# Interface mutations in a minibinder against a cupin domain-containing protein

Target, a cupin domain-containing protein from Pseudomonadota: MSEPASTGSTSAPSAAASRTPGAKRAGPGEHLFELATVNHMLGGPDYSSANGSCVEGDRMIVALMRMPVGTGAEPHSHPNEQWIYLLEGACRATIAGKQLEAKAGSLLYIPADAVHAIKVTSDHDVVFFTVKDASHNLFGIKA

Starting minibinder, 64 residues: SELIEILRQELEYYRNALRIASKAWDDEYDPDDDPEGMRLKEKAARKYAKAVAILEDALAELEQ

In silico complex, binder last:
Amino acid sequence: MSEPASTGSTSAPSAAASRTPGAKRAGPGEHLFELATVNHMLGGPDYSSANGSCVEGDRMIVALMRMPVGTGAEPHSHPNEQWIYLLEGACRATIAGKQLEAKAGSLLYIPADAVHAIKVTSDHDVVFFTVKDASHNLFGIKA
Amino acid sequence: SELIEILRQELEYYRNALRIASKAWDDEYDPDDDPEGMRLKEKAARKYAKAVAILEDALAELEQ
Repeated sequence: MSEPASTGSTSAPSAAASRTPGAKRAGPGEHLFELATVNHMLGGPDYSSANGSCVEGDRMIVALMRMPVGTGAEPHSHPNEQWIYLLEGACRATIAGKQLEAKAGSLLYIPADAVHAIKVTSDHDVVFFTVKDASHNLFGIKA
Repeated sequence: SELIEILRQELEYYRNALRIASKAWDDEYDPDDDPEGMRLKEKAARKYAKAVAILEDALAELEQ
């Protein structure tokens, strides 16, 4: 039985660029990521205060993000389908014209190409985990 | 240095937060119906502006 390859195995291209600048590409033999230390980047530089860690696989992009109090994500869209699970805080989300209140434990679903916005409504930061399909990079298009 | 890079990264995040907290939102999803949200937004903007000023001053001192 062969041992698993270490990070940066020479048998496969580990330098395949992520679709998202700054994201960690999950390469051959990489199966565990410590999101607190893997990287740190803006989640939507043109429209969002979200900042945190991002890892990309072949078909999915995942990120753990923080949105500071008094901020959020301005109206934007992207071809990716997206799920957002709130870990801390509360927000008001507008998705495809519908206004929704979410809090820790809530799961938001954003259909592909739907215009959406998020406003932090709690008196402390929002922390969320999000998943997108990899038909596009992490970044959206400001509306 | 490592300290300078950490401070630059923090400055980037606070500048971005300040920009968003300071902007009137262009859409109509709830700018007028949330006076508590507007209060939190204004308070946050003042906090972020102070953080930016502190970080800018610190970086200016360190990069002399």

The binder's first helix lies against target His40, Leu42, Ser48 and Asn51. Its loop meets target Gly72 to Glu74 and Arg92, and its second helix rests on target Pro68 to Gly70. All structures and binding outcomes here are computed, not measured.

## 1. Tyr13 to Ile

Binder Tyr13, in the first helix, touches target His40, Leu42 and Asn51 and hydrogen-bonds to the His40 backbone. The isoleucine variant is predicted to be a tighter binder than the starting design and is carried forward.

Ile13 keeps only the Asn51 contact, but binder Gln9, Tyr29 and Asp30 now reach target His40, Pro75 and Lys119, respectively. Removing the bulky ring may let the whole binder settle differently.

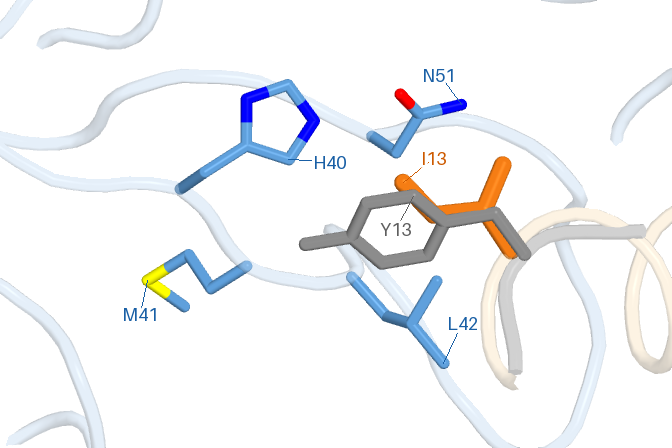
Tyr13 (gray) to Ile (orange), with target His40, Met41, Leu42 and Asn51 in blue. Dashes in these pictures mark polar contacts in a single prediction; the description keeps to bonds found in a majority of the models.

## 2. Gln9 to Arg

Binder Gln9, one turn earlier, rests against target His40 and hydrogen-bonds to its backbone. For the arginine variant, the prediction is better binding, and the mutation is kept. Arg9 makes the same contacts, which leaves the gain unexplained.

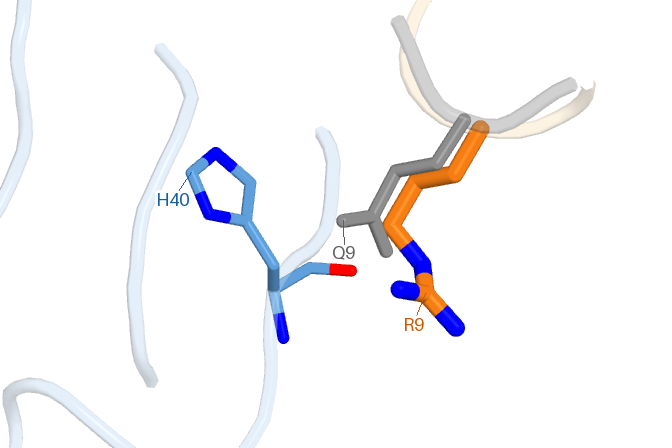
Gln9 to Arg, beside target His40.

## 3. Asn16 to Ala, Gly37 to Glu, Lys41 to Gln

Binder Asn16 touches target Leu42 and hydrogen-bonds to the target's Ser48 backbone. In the second helix, Gly37 has no stable contact and Lys41 grazes target Gly70. Introducing the three mutations increases predicted affinity, and all are retained.

Ala16 gives up the hydrogen bond. Glu37 forms a salt bridge with target Arg92 and touches Thr121, while Gln41 hydrogen-bonds to target Lys119. An acid and an amide plausibly suit this positively charged patch, although no mutation can be credited alone.

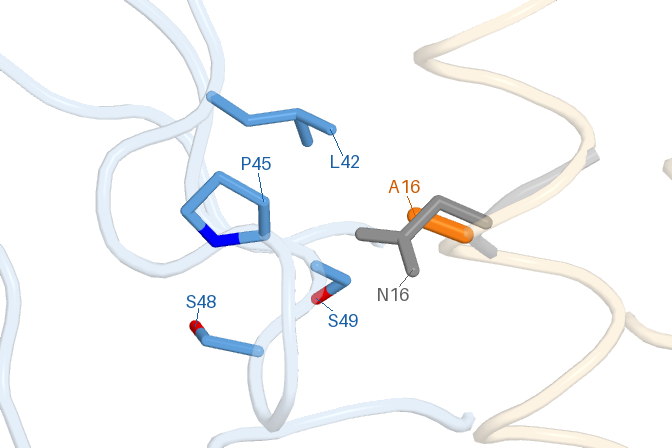
Asn16 to Ala, with target Leu42, Pro45, Ser48 and Ser49.

## 4. Pro31 to His

Pro31, in the binder's loop, lies against target Gln99. When binding is modelled, the histidine variant binds about as strongly as the best design so far, and proline stays. His31 only brushes Gln99, suggesting that this contact contributes little.

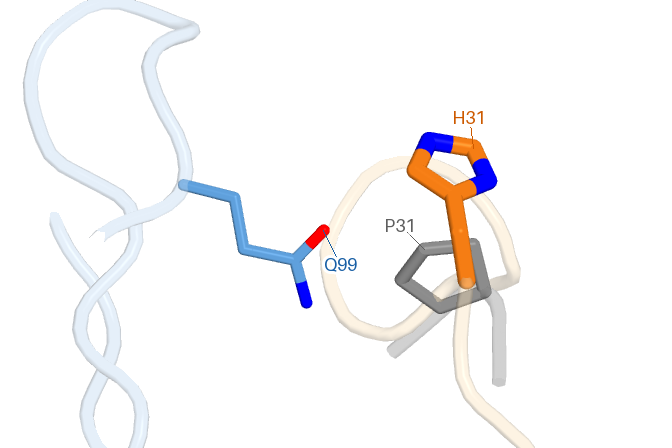
Pro31 to His, beside target Gln99.

## 5. Arg9 to Gln, Lys23 to Gln, Tyr29 to Phe

Binder Arg9 contacts target His40. In the loop, Lys23 forms a salt bridge with target Glu74, and Tyr29 covers target Pro75, Thr94, Val115 and Ala117. The resulting variant is predicted to be about as tight a binder as the best design so far and is not adopted.

Gln9 preserves the His40 contacts, Gln23 loses the salt bridge, and Phe29 keeps its packing but loses a backbone hydrogen bond to Thr94. These losses may be minor, or the mutations may offset one another.

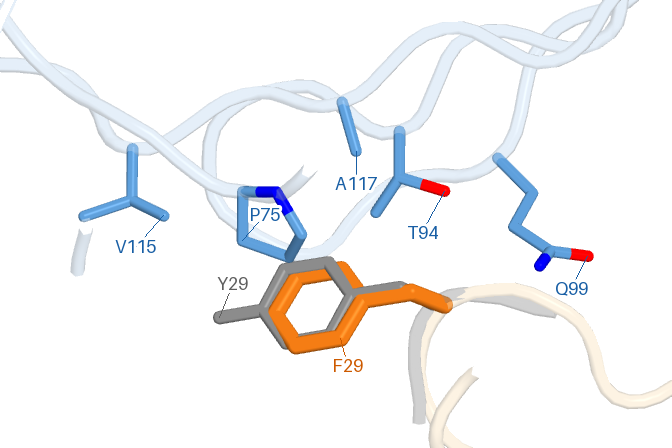
Tyr29 to Phe, with target Pro75, Thr94, Gln99, Val115 and Ala117.

## 6. Ile20 to Ser, Glu28 to Ile, Tyr29 to Phe

Binder Ile20 touches target Ser48, Ser49, Thr71 and Gly72. In the loop, Glu28 has no stable partner, and Tyr29 sits by target Pro75 and Thr94. This variant is predicted to bind better and becomes the best design so far.

Ser20 hydrogen-bonds to the backbone of target Gly72, and Ile28 takes over the contact with target Pro75. Phe29 now lies across the target's strands, at Arg92 to Thr94, Gln99 and Ala117 to Lys119. Since phenylalanine did not shift this way in step 5, its new position probably depends on the accompanying mutations.

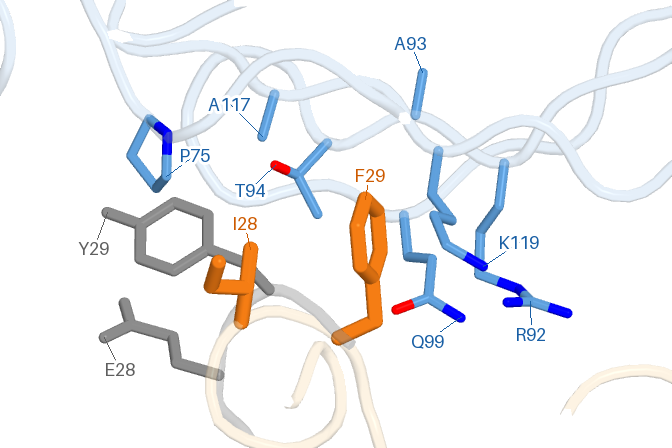
Tyr29 to Phe and Glu28 to Ile, with target residues including Pro75, Arg92, Thr94 and Lys119.

## 7. Ile13 to Val, Glu37 to Lys, Tyr48 to Leu

Binder Ile13 touches target His40 and Asn51, and Glu37 pairs with target Arg92. Tyr48, in the second helix, contacts target Pro68 and Thr71 and hydrogen-bonds to the Val69 backbone. Introducing these mutations sharply decreases predicted affinity, and they are discarded.

No reliable bound structure emerges, so the new contacts are unknown. Lys37 might repel Arg92, and leucine cannot supply tyrosine's hydrogen bond, but their effects are not separated.

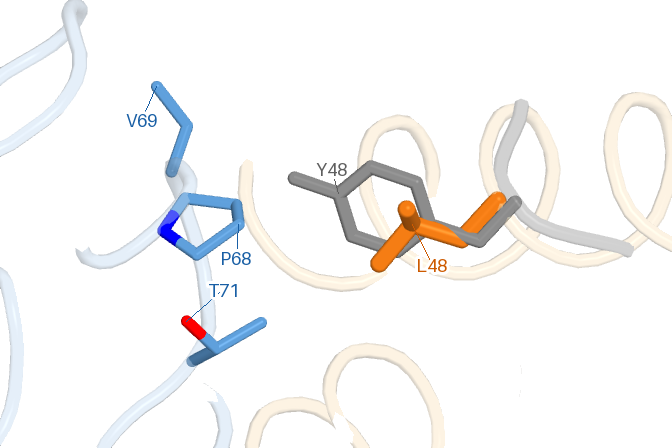
Tyr48 to Leu, overlaid on the earlier design's pose, with target Pro68, Val69 and Thr71.

## 8. Ser20 to Phe, Ile28 to Glu, Leu40 to Ile

Binder Ser20, Ile28 and Leu40 contact target Gly72, Pro75 and Asp123, respectively. In the computed assessment, the variant binds less strongly than the best design so far and is dropped.

Phe20 reaches target Tyr47 to Ser49 and Glu74 but loses the Gly72 hydrogen bond. Glu28 leaves Pro75, Ile40 still meets Asp123, and binder Phe29 loses some strand contacts. The added bulk apparently fails to offset the lost bond and loop packing.

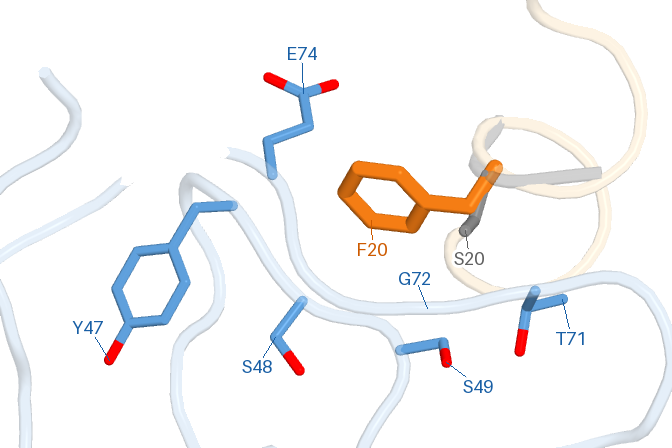
Ser20 to Phe, with target Tyr47, Ser48, Ser49, Thr71, Gly72 and Glu74.

## 9. Trp25 to Gln, Phe29 to Asn, Tyr48 to Met

Binder Trp25 covers target Gly72 to Glu74 and Lys119, Phe29 spans the target's strands, and Tyr48 meets target Pro68, Val69 and Thr71. The resulting variant is predicted to be a looser binder than the best design so far and is rejected.

Gln25 has no lasting contact, Asn29 makes only a backbone hydrogen bond to target Arg92, and Met48 retains only Pro68. The likely cost is the broad packing surface of the rings.

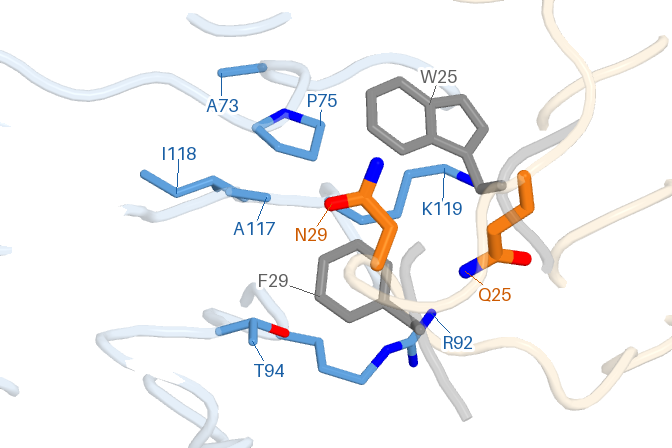
Phe29 to Asn and Trp25 to Gln, with target residues including Ala73, Arg92, Ala117 and Lys119.

## 10. Glu12 to Ala, Asp30 to Gly, Leu40 to Ile

Binder Glu12 touches target Leu42, Asp30 makes a backbone hydrogen bond to target Gln99, and Leu40 meets target Asp123. For this variant, predicted binding is about the same, and nothing is carried forward.

Ala12 grazes Leu42, Gly30 disengages and Ile40 preserves its contact. The contacts at positions 12 and 30 appear dispensable.

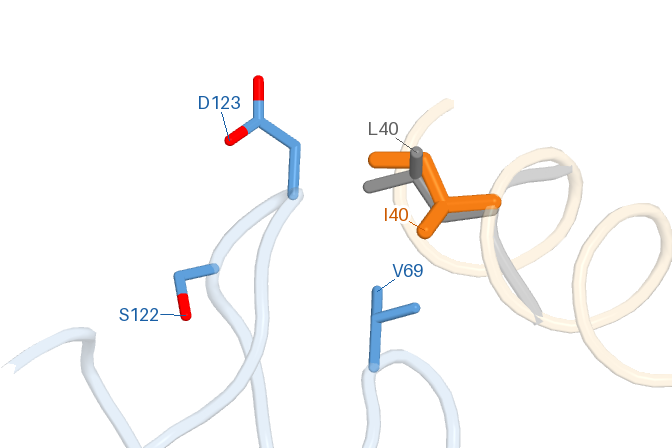
Leu40 to Ile, with target Val69, Ser122 and Asp123.

## 11. Arg19 to Val

Binder Arg19, late in the first helix, hydrogen-bonds to the backbone of target Pro45. Introducing valine leaves predicted affinity essentially unchanged, and arginine stays. Val19 has no stable partner, so the bond probably adds little, perhaps because water can replace it.

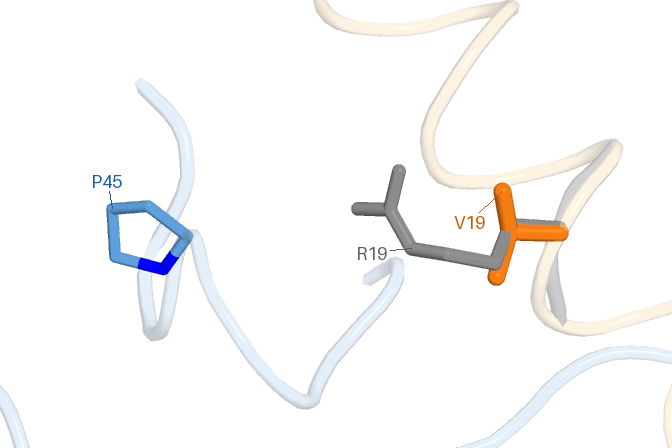
Arg19 to Val, beside target Pro45.

## 12. Trp25 to Leu

Binder Trp25 rests on target Gly72, Ala73, Glu74 and Lys119. When binding is modelled, the leucine variant binds less strongly than the best design so far and is set aside.

Leu25 makes no persistent contact, and binder Lys23, Ile28 and Phe29 each lose an interaction. Hydrophobicity alone seems insufficient: the large, flat indole probably both reaches the target and helps position the loop.

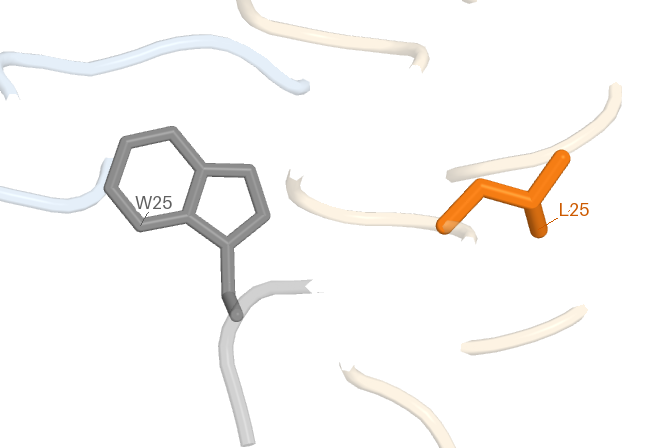
Trp25 to Leu, with the old binder overlaid on the new pose and no target residue drawn.

## 13. Asp30 to Ser

Binder Asp30 packs against target Gln99 and shares a backbone hydrogen bond with it. The serine variant is predicted to be about as tight a binder as the best design so far and is not kept. Ser30 loses the packing but retains the bond, which should depend little on the side chain.

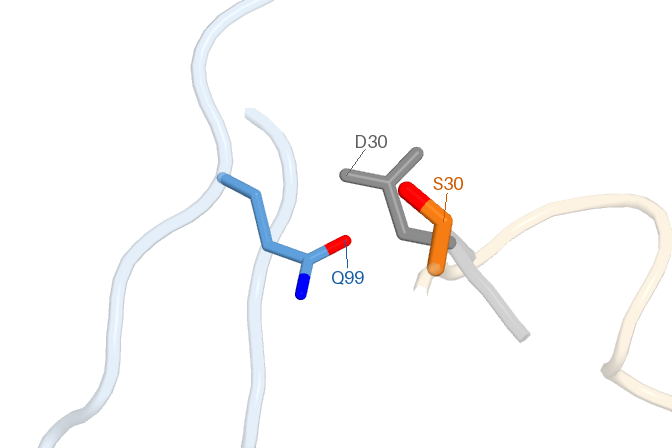
Asp30 to Ser, beside target Gln99.

## 14. Arg9 to Leu, Glu12 to Ala, Ile13 to Val

Binder Arg9, Glu12 and Ile13 together cover target His40, Leu42 and Asn51. This variant is expected to bind about the same, and the best design so far stands.

Leu9 touches His40 without a hydrogen bond, Ala12 skims Leu42, and Val13 keeps only Asn51. This end of the helix seems tolerant, making Val13 a less likely cause of the decline in step 7.

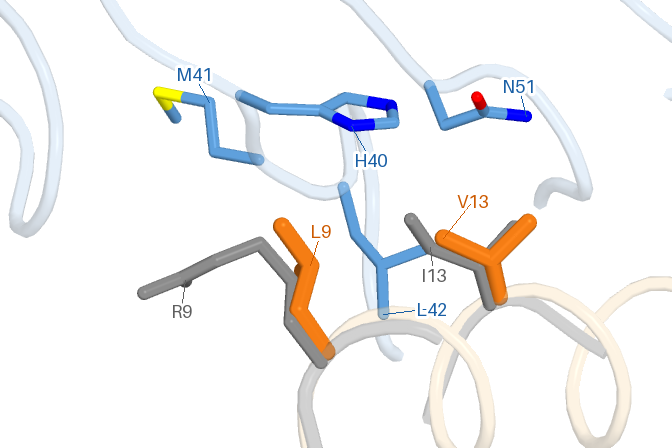
Ile13 to Val and Arg9 to Leu, with target His40, Met41, Leu42 and Asn51.

## 15. Asp30 to Glu

Binder Asp30 contacts only target Gln99. Introducing the longer acid leaves predicted affinity about unchanged, and aspartate remains. Glu30 keeps the backbone hydrogen bond, again suggesting that the side chain matters little.

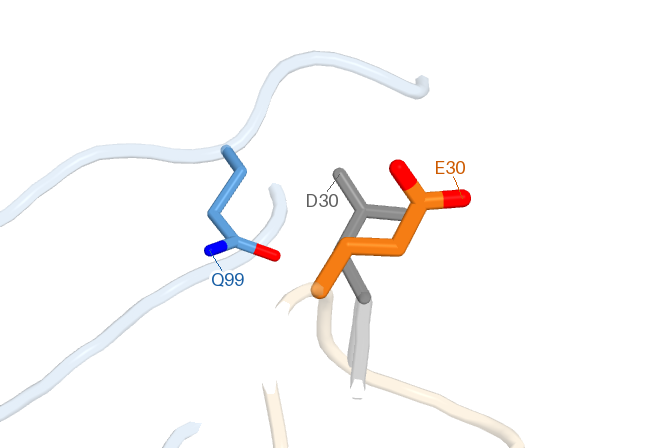
Asp30 to Glu, beside target Gln99.

## 16. Lys23 to Pro

Binder Lys23 lies against target Glu74 in a salt bridge. In the computed assessment, the proline variant binds less strongly than the best design so far and is discarded.

Pro23 disengages and binder Phe29 loses target Thr94, although binder Asp26 gains a salt bridge with target Lys119. Because losing the Glu74 bridge was tolerated in step 5, proline's constraint on the loop backbone is the likelier cause.

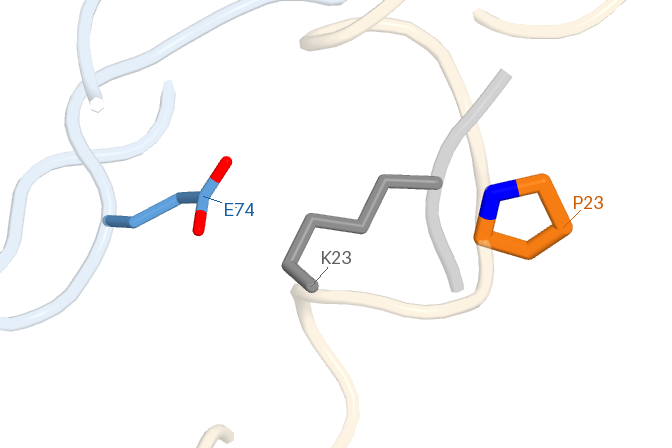
Lys23 to Pro, beside target Glu74.

## 17. Glu12 to Lys, Glu37 to Asp, Gln41 to His

Binder Glu12 touches target Leu42, Glu37 engages target Arg92 and Thr121, and Gln41 hydrogen-bonds to target Lys119. The resulting variant is predicted to be a looser binder than the best design so far and is not adopted.

Lys12 only brushes Leu42, Asp37 pairs with Lys119 instead of Arg92, and His41 hydrogen-bonds to the backbone of target Gly70. Binder Tyr48 also loses target Pro68. Aspartate may be too short for Arg92, though its effect is not isolated.

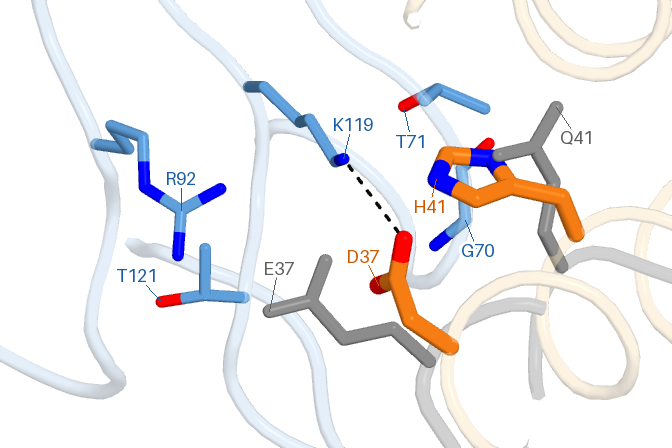
Gln41 to His and Glu37 to Asp, with target Gly70, Thr71, Arg92, Lys119 and Thr121.

## Final design and target preferences

The best design overall comes from step 6 and is predicted to bind far better than the start. It carries Arg9, Ile13, Ala16, Ser20, Ile28, Phe29, Glu37 and Gln41.

Final sequence: SELIEILRRELEIYRAALRSASKAWDDIFDPDDDPEEMRLQEKAARKYAKAVAILEDALAELEQ

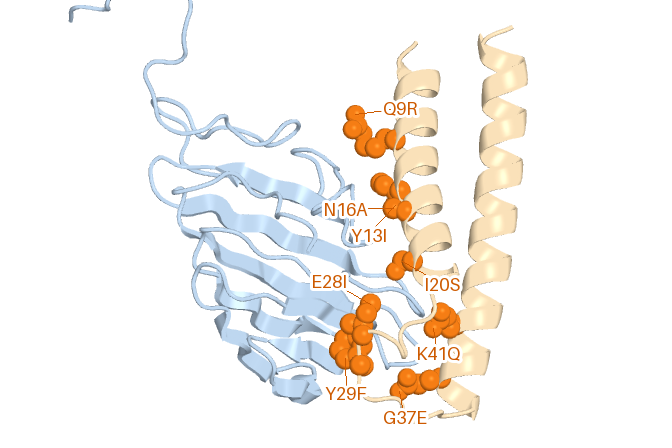
The final complex, with the target pale blue, the binder pale orange and the mutated side chains as orange spheres.

The predictions favor a binder loop with broad hydrophobic packing: tryptophan at 25 over target Gly72 to Glu74, isoleucine at 28 on target Pro75, and phenylalanine at 29 across the strands. Of these, only Trp25 is tested alone. In the second helix, they favor Glu37 and Gln41 facing target Arg92 and Lys119, and Tyr48 bonding to the target's Val69 backbone, all on evidence from combined mutations.

In the first helix, they favor a compact aliphatic residue at 13 and, in combination, small residues at 16 and 20. Arginine helps at 9 in isolation but appears replaceable, and positions 12, 19, 30 and 31 tolerate change. The predictions argue against shrinking Trp25 or placing proline at 23 and, less directly, against bulk at 20, polar residues at 28 or 29, and shortening or reversing the charge of Glu37.